The target is 50S ribosomal protein L25 from Buchnera aphidicola.

Target sequence: MLKIDVLEKNRSGTNFSRNLRIKSKLPAIIYGNKQKNISIILDHDFIFNIHLQDQFYKNNLILMLNTMKYFVKVQSIHYHVFKPKLLHVDFILVDK

Starting nanobody, numbered sequentially along its chain: QVQLQESGGGLVQAGGSLRLSCKASGITVSSHMMTWYRQAPGKERELVALIVVGGRTKTVDSVKGRFTISRDNVQNTVYLEMNNLKPEDTAVYYCNAQPPRGIDRYWGQGTQVTVSS

In silico complex, binder last:
Amino acid sequence: MLKIDVLEKNRSGTNFSRNLRIKSKLPAIIYGNKQKNISIILDHDFIFNIHLQDQFYKNNLILMLNTMKYFVKVQSIHYHVFKPKLLHVDFILVDK
Amino acid sequence: QVQLQESGGGLVQAGGSLRLSCKASGITVSSHMMTWYRQAPGKERELVALIVVGGRTKTVDSVKGRFTISRDNVQNTVYLEMNNLKPEDTAVYYCNAQPPRGIDRYWGQGTQVTVSS
């Protein structure tokens, strides 16, 4: 099961529109949290490489946010139509 | 029904060239990210090259300068031009299609490329 280290978006004060789509950072959202969605930052190049594998879509993933583990599945992915890069990823929490 | 059909594989000597084709039906190649993968015996499937909707391409370092992905929107076909082939390029080559949004992925059945010395 893939473990992916992530950062919480809300720490920098810099919103996603400024530099989040530069090739090293990829914004994502974890849905299914009872209170509110969790906005995170992924390593773009790492995710771009692994998202090309079927296991990324078919298997549950573990997102590591500090000491917290979120068991998720990819719900949606959106990539750039003109450049070979990802724009954002949506994850959904799963029970396992 | 989406169908991707690869062709153009075969046996070739090292240093030789092949052109693979991936003919699509049920989708339009110009509206999808089109990707060539390969899988050698006993190894995981790996990316070779891709072309995005807008036409820009990406090729992995191990085949950069030797392989070129392209597409023909009229023929609804994607190509992989392979030059200066090496024995380590021996694999089954697969075509894949993925829309720019969502999680749908479509695969062909593959075409064998065998490079002998």
């Amino acid at each position: 099961m893939l473990k992916i280290d992530v950062l919480e978006k809300n720490r920098s004060g810099t919103n996603f529109s400024r530099n989040l789509r530069i090739k090293s950072k990829l914004p994502a959202i974890i849905y299914g949290n009872k209170q509110k969605n969790i906005s995170i930052i992924l390593d773009h190049d790492f995710i771009f490489n692994i998202h090309l594998q079927d296991q990324f879509y078919k298997n549950n993933l573990i997102l590591m946010l500090n000491t917290m583990k979120y068991f998720v599945k990819v719900q949606s992915i959106h990539y750039h139509v003109f450049k070979p890069k990802l724009l954002h990823v949506d994850f959904i929490l799963v029970d396992k | 029904q989406v169908q991707l059909q690869e062709s153009g594989g075969g046996l070739v000597q090292a240093g030789g060239s092949l052109r693979l084709s991936c003919k699509a039906s049920g989708i339009t190649v110009s509206s999808h990210m089109m990707t060539w993968y390969r899988q050698a015996p006993g190894k995981e499937r790996e990316l070779v090259a891709l072309i995005v909707v807008g036409g820009r391409t990406k090729t992995v370092d191990s085949v950069k300068g030797r392989f070129t992905i392209s597409r023909d929107n009229v023929q609804n076909t994607v190509y992989l031009e392979m030059n200066n082939l090496k024995p380590e390029d021996t694999a089954v080559y697969y075509c894949n299609a993925q829309p720019p949004r969502g999680i749908d992925r479509y695969w062909g059945q593959g075409t064998q490329v065998t490079v002998s010395s």

All structures and binding outcomes here are computational predictions, and none has been measured.

## Variant 1: positions 33 and 58

The binder takes leucine in place of Met33 and alanine in place of Lys58. Met33, in CDR1, rests against target Tyr79 and hydrogen-bonds to it through the backbone. Lys58, in CDR2, lies against target Phe48 and Pro84.

In this variant, the binder's predicted hold on the target is far weaker, so the starting design remains the baseline. No reliable pose emerges. Alanine may be too short to replace the packing of lysine's long stem, but either replacement could be responsible.

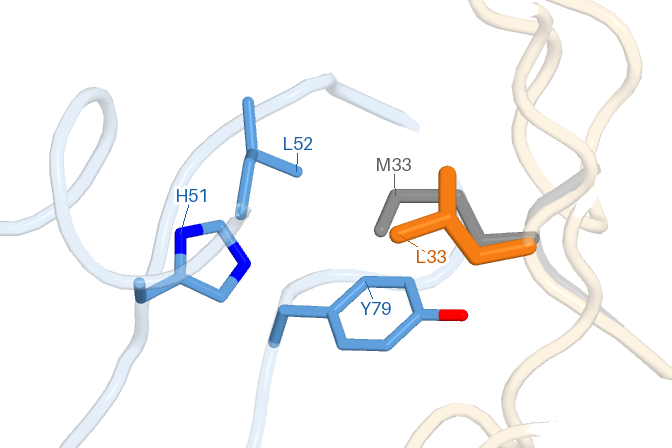
Leucine (orange) in place of Met33 (gray), overlaid on the baseline pose, with target His51, Leu52 and Tyr79 in blue. Here and below, any dashes link polar atoms that lie close in one sampled model; the text counts only contacts that most of the models share.

## Variant 2: positions 52, 56, 58 and 98

Alanine goes in place of Val52, lysine of Arg56, glutamate of Lys58 and leucine of Gln98. Val52 touches the target's Val81–Pro84 loop, Arg56 its Phe82, and Lys58 its Phe48 and Pro84. Gln98 hydrogen-bonds to target Tyr57 and Tyr79.

Introduce these and you get a steep decline in predicted binding, so the baseline stays. The binder cannot be placed with confidence, perhaps because CDR2 and CDR3 are disturbed together.

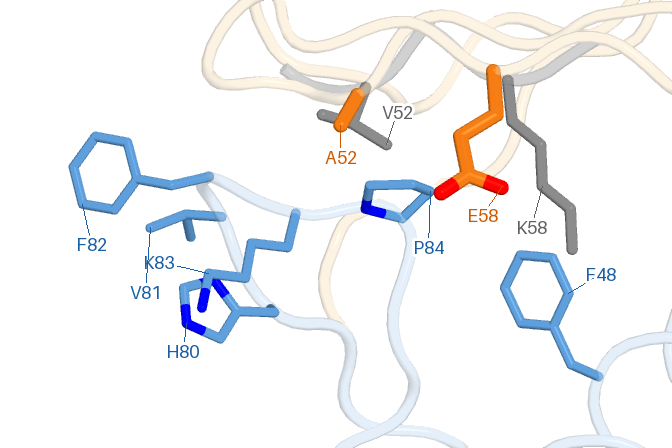
Alanine in place of Val52 and glutamate in place of Lys58, with target Phe48 and His80–Pro84.

## Variant 3: positions 33, 50, 100 and 102

Tyrosine goes in place of Met33, alanine of Leu50, arginine of Pro100 and asparagine of Gly102. Met33 touches target Tyr79, and Leu50 target Phe48. Pro100 and Gly102 form backbone-to-backbone hydrogen bonds with target Tyr79 and Ile77, respectively.

With these replacements, the binder is predicted to rank far below the baseline, which is kept. Its new contacts are uncertain. Proline restricts a backbone and glycine frees it, so replacing both could reshape CDR3.

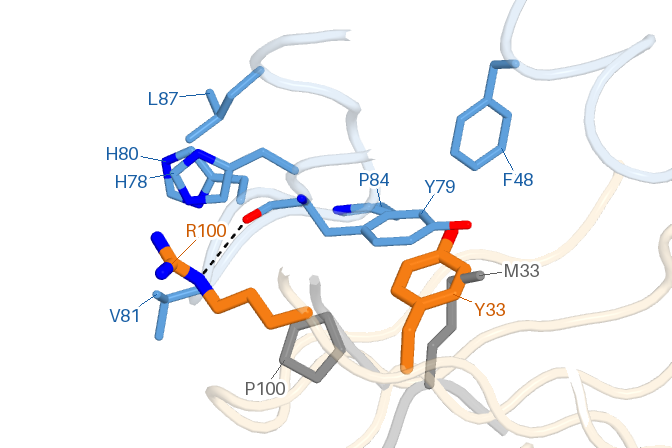
Arginine in place of Pro100 and tyrosine in place of Met33, with target Phe48 and His78–Val81.

## Variant 4: positions 50 and 103

This variant has phenylalanine in place of Leu50, which touches target Phe48, and valine in place of Ile103, which touches target Tyr57 and Ser76.

If these replacements are made, the binder is expected to bind worse, and neither is retained. Phe50 adds target Pro84 to its neighbors, and Val103 adds Val74 and Gln75. However, binder Val52, Arg56 and Lys58 lose touch with target Val81, Phe82 and Phe48, respectively. The larger ring may displace CDR2, so check what nearby residues lose whenever one gains contacts.

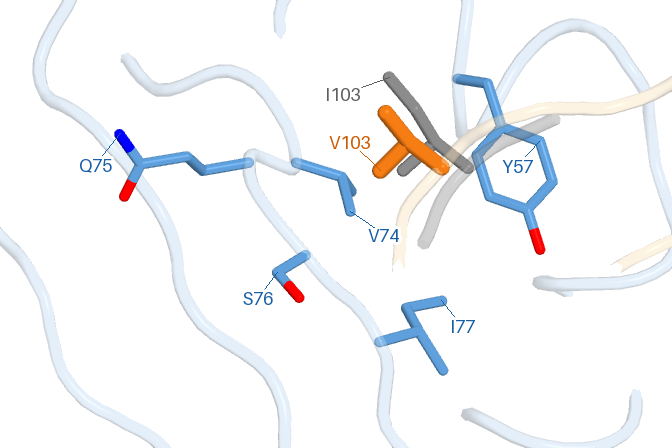
Valine in place of Ile103, with target Tyr57 and Val74–Ile77.

## Variant 5: positions 54, 98, 102 and 103

Isoleucine goes in place of Gly54, aspartate of Gln98, and serine of both Gly102 and Ile103. The glycines pair with the target backbone at Val81 and Ile77. Gln98 hydrogen-bonds to target Tyr57 and Tyr79, while Ile103 leans on Tyr57 and Ser76.

Here the modelled hold is much weaker, and the baseline stands. No trustworthy pose is found. Side chains at the glycine positions might obstruct the close approach that backbone pairing needs.

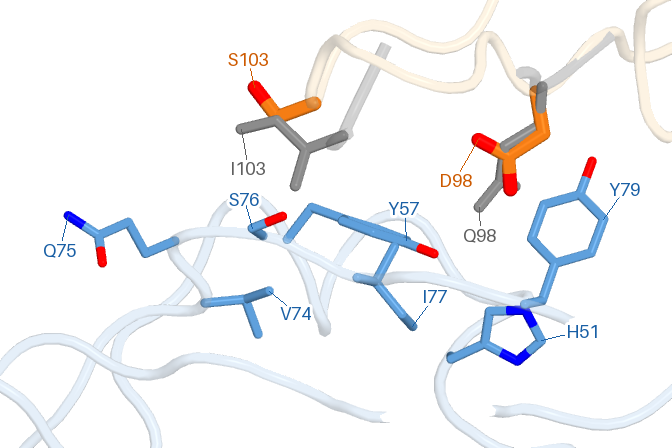
Aspartate in place of Gln98 and serine in place of Ile103, overlaid on the baseline pose, with target Tyr57, Ser76 and Tyr79.

## Variant 6: positions 33 and 53

The binder takes arginine in place of Met33, which lies against target Tyr79, and proline in place of Val53, which touches target Val81 and pairs with its backbone.

Introduce the pair and you get an improvement in predicted binding, making this the baseline. Arg33 keeps the Tyr79 contacts and adds a hydrogen bond to target His51. Pro53 gives up the backbone bond but nestles against Tyr79 and Val81, while binder Gln98 stops packing against Tyr79. Arginine's polar reach, a stiffer CDR2, or both may explain the gain.

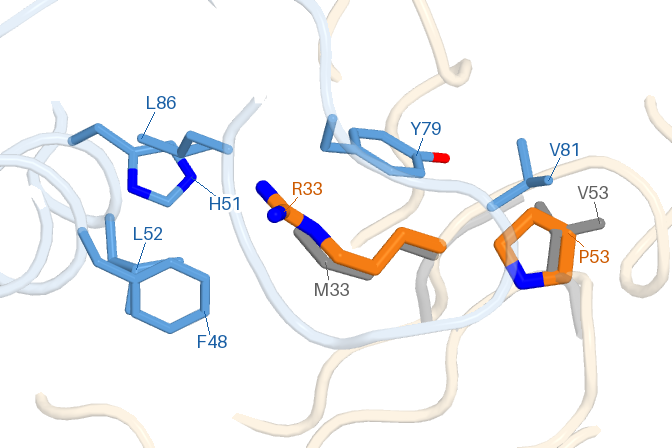
Arginine in place of Met33 and proline in place of Val53, with target His51, Tyr79 and Val81.

## Variant 7: positions 100, 101, 102 and 105

Asparagine goes in place of Pro100, Arg101 and Arg105, and leucine in place of Gly102. Binder residues 100–102 hydrogen-bond along target Ile77–Tyr79, and Arg105 forms a salt bridge with target Asp54.

So altered, the binder falls far below the baseline in predicted binding and is set aside. Its position is unresolved, but asparagine cannot supply the salt bridge's charge, and backbone pairing may suffer too.

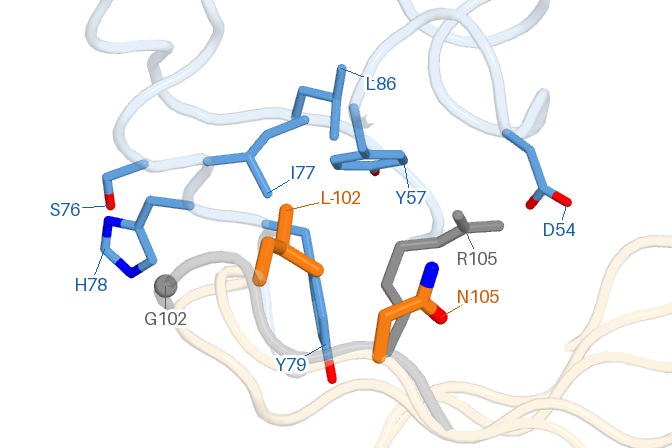
Asparagine in place of Arg105 and leucine in place of Gly102, overlaid on the baseline pose, with target Asp54, Tyr57 and Ile77.

## Variant 8: positions 58 and 100

This variant has phenylalanine in place of Lys58 and methionine in place of Pro100. Lys58 touches target Phe48 and Pro84, and Pro100 sits against target Tyr79 and Val81.

If both are made, the binder is expected to bind far worse, leaving the baseline unchanged. There is no dependable pose to inspect. Methionine is hydrophobic, but it may fail to hold the loop in shape as proline's ring does.

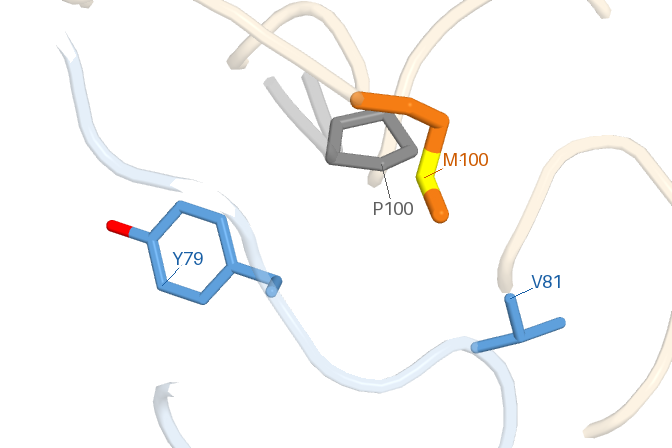
Methionine in place of Pro100, with target Tyr79 and Val81.

## Variant 9: positions 33 and 101

Phenylalanine goes in place of Arg33 and histidine in place of Arg101. These arginines hydrogen-bond to target His51 and His78, respectively.

In this variant, the predicted grip is far weaker, and both replacements are dropped. The modelled complex is too uncertain to show why. Phenylalanine's side chain cannot reproduce the bond to His51, which may contribute.

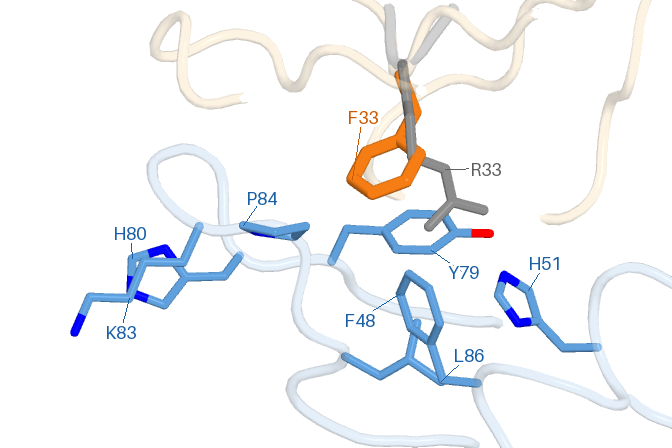
Phenylalanine in place of Arg33, with target Phe48, His51 and Tyr79.

## Variant 10: positions 52 and 98

The binder takes isoleucine in place of Val52, which lies along target Val81–Pro84, and methionine in place of Gln98, which hydrogen-bonds to target Tyr57 and, through its backbone, Tyr79.

Introduce both and predicted binding improves, giving a new baseline. Ile52 touches the same loop residues. Met98 keeps the backbone bond and trades the Tyr57 hydrogen bond for packing against target Tyr57 and Ile77, while binder Leu50 leaves target Phe48. Fuller hydrophobic packing at either position plausibly outweighs these losses.

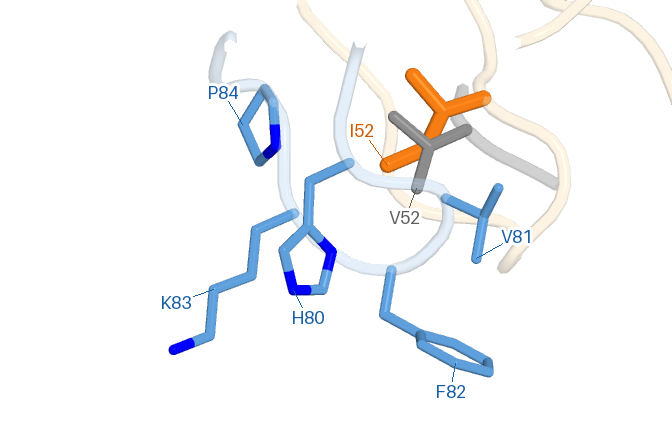
Isoleucine in place of Val52, with target His80–Pro84.

## Variant 11: positions 33, 52, 54 and 100

Tyrosine goes in place of both Arg33 and Pro100, asparagine of Ile52 and glutamate of Gly54. Arg33 engages target His51 and Tyr79, and Ile52 the target's Val81–Pro84 loop. Gly54 and Pro100 pair with the target backbone.

With this set, the binder is computed to rank far beneath the baseline, which carries on. No convincing pose results. Polar groups may fit poorly beside target Val81 and Phe82, though the tyrosines could also be at fault.

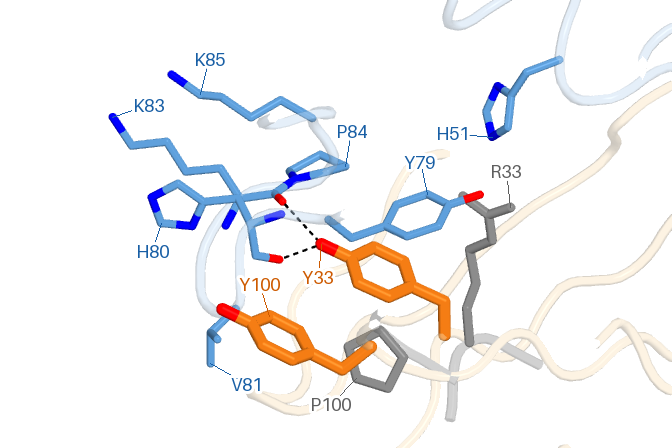
Tyrosine in place of Arg33 and Pro100, with target His51, Tyr79 and Val81.

## Variant 12: positions 52 and 56

This variant has tyrosine in place of Ile52, which covers target Val81–Pro84, and lysine in place of Arg56, which only grazes target Phe82–Pro84.

If these are made, the binder is expected to bind about equally well, so the baseline stays. Tyr52 meets target Tyr79 and Pro84, Lys56 rests on Pro84, and binder Lys58 loses target Phe48. The new aromatic contact may roughly offset the lost packing.

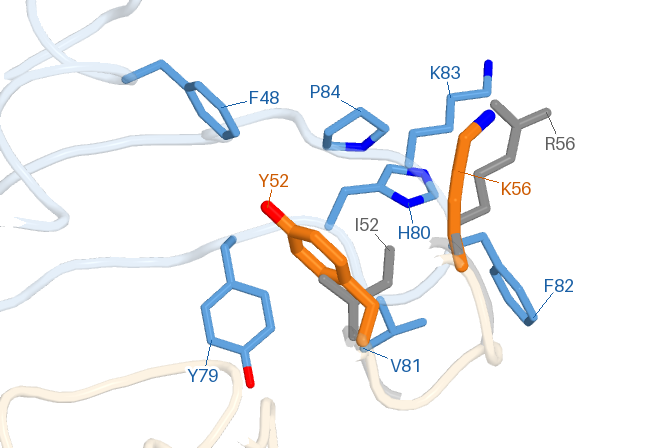
Tyrosine in place of Ile52 and lysine in place of Arg56, with target Phe48 and Tyr79–Pro84.

## Variant 13: positions 52 and 101

Tyrosine in place of Ile52, beside the same target loop, now comes with lysine in place of Arg101, which touches and hydrogen-bonds to target His78.

In this variant, the predicted hold is essentially unchanged, and the baseline is retained. Tyr52 packs only against target Tyr79, and binder Lys58 again loses target Phe48. Lys101 stays against His78 without the hydrogen bond, suggesting that this bond adds little.

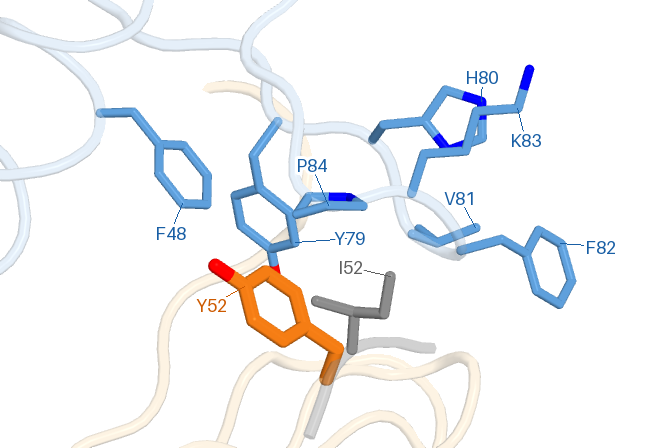
Tyrosine in place of Ile52, with target Phe48 and Tyr79–Pro84.

## Variant 14: positions 56 and 101

Lysine goes in place of Arg56, which brushes target Phe82–Pro84, and of Arg101, the partner of target His78.

Introduce the two lysines and you get no real shift in predicted binding, so the baseline holds. Lys56 skims Phe82 and Pro84, and Lys101 lies against His78. Neither position appears to need arginine when another long, positive side chain stands in.

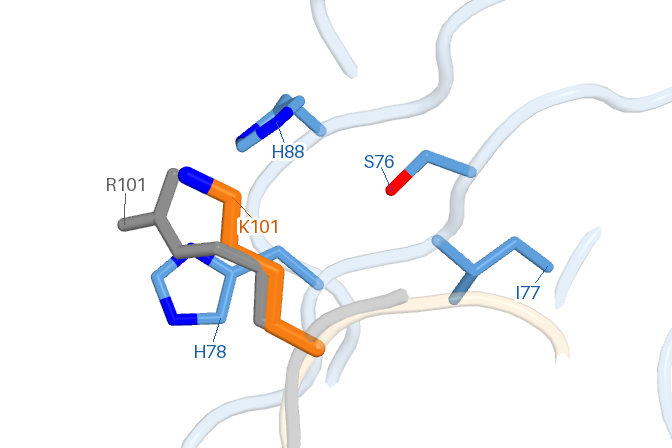
Lysine in place of Arg101, with target Ser76–His78 and His88.

## Variant 15: positions 50, 52, 58 and 101

Methionine goes in place of Leu50, tyrosine of Ile52, leucine of Lys58 and lysine of Arg101. In the baseline, these positions touch target Leu52, Val81–Pro84, Phe48 and His78, respectively.

With these replacements, the binder is predicted to rank above the baseline and succeeds it. Met50 spans target Phe48 and Leu52, while Tyr52 meets target Tyr79, Val81, Lys83 and Pro84. Leu58 rests on Pro84, and Lys101 on His78. Binder Arg105 and Trp107 gain hydrogen bonds to target Leu52 and Asp54, respectively, though Met98 loses target Ile77.

Tyr52 with Lys101 makes little difference in variant 13, so the gain probably involves Met50, Leu58 or both, perhaps by helping the tyrosine settle against the loop.

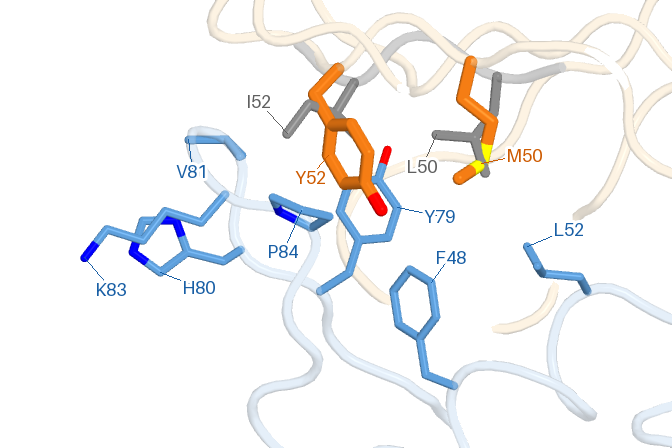
Tyrosine in place of Ile52 and methionine in place of Leu50, with target Phe48, Leu52, Tyr79 and Pro84.

## Variant 16: positions 53 and 100

The binder takes arginine in place of Pro53 and leucine in place of Pro100. Both prolines press against target Tyr79 and Val81.

If both are replaced, the binder is expected to bind far worse, so the prolines stay. The new contacts cannot be modelled reliably. Losing the rings may loosen both loops where they meet the same target patch.

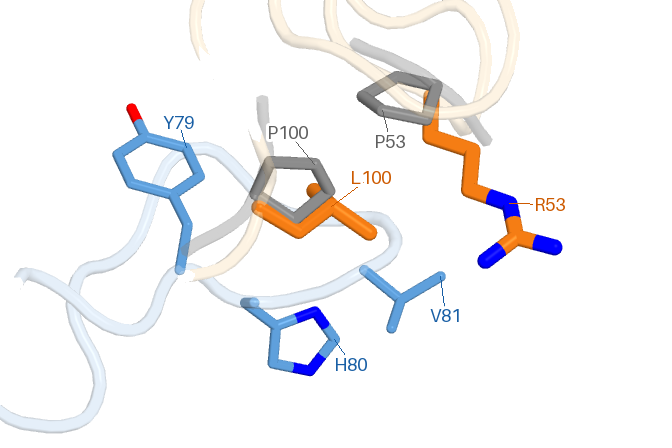
Leucine in place of Pro100 and arginine in place of Pro53, with target Tyr79–Val81.

## What the predictions favor

The best design is variant 15, predicted to bind far better than the start. It carries Arg33, Met50, Tyr52, Pro53, Leu58, Met98 and Lys101.

Final sequence: QVQLQESGGGLVQAGGSLRLSCKASGITVSSHRMTWYRQAPGKERELVAMIYPGGRTLTVDSVKGRFTISRDNVQNTVYLEMNNLKPEDTAVYYCNAMPPKGIDRYWGQGTQVTVSS

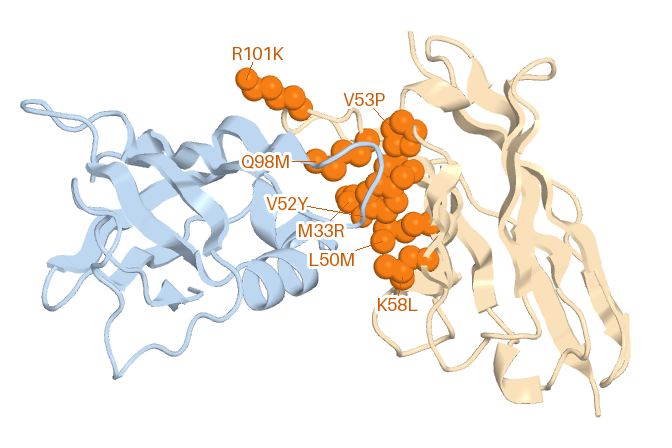
The final complex, with the target pale blue, the binder pale orange and side chains that differ from the start as orange spheres.

The predictions favor surrounding target Tyr79 with binder Arg33, Tyr52, Pro53, Met98 and Pro100. They favor a long hydrogen-bond donor at 33 to reach target His51, flexible hydrophobic side chains at 50 and 98 for target Phe48, Leu52 and Tyr57, and leucine at 58 beside target Pro84. Binder Arg105 and Trp107 supply charge and hydrogen bonding to target Asp54, while positions 56 and 101 accept arginine or lysine.

They also favor keeping binder Gly54, Pro100 and Gly102, which pair with the target backbone. Avoid replacing these or putting leucine or an aromatic residue at 33. Every such variant is predicted to bind far worse, although each carries other replacements that may share the blame.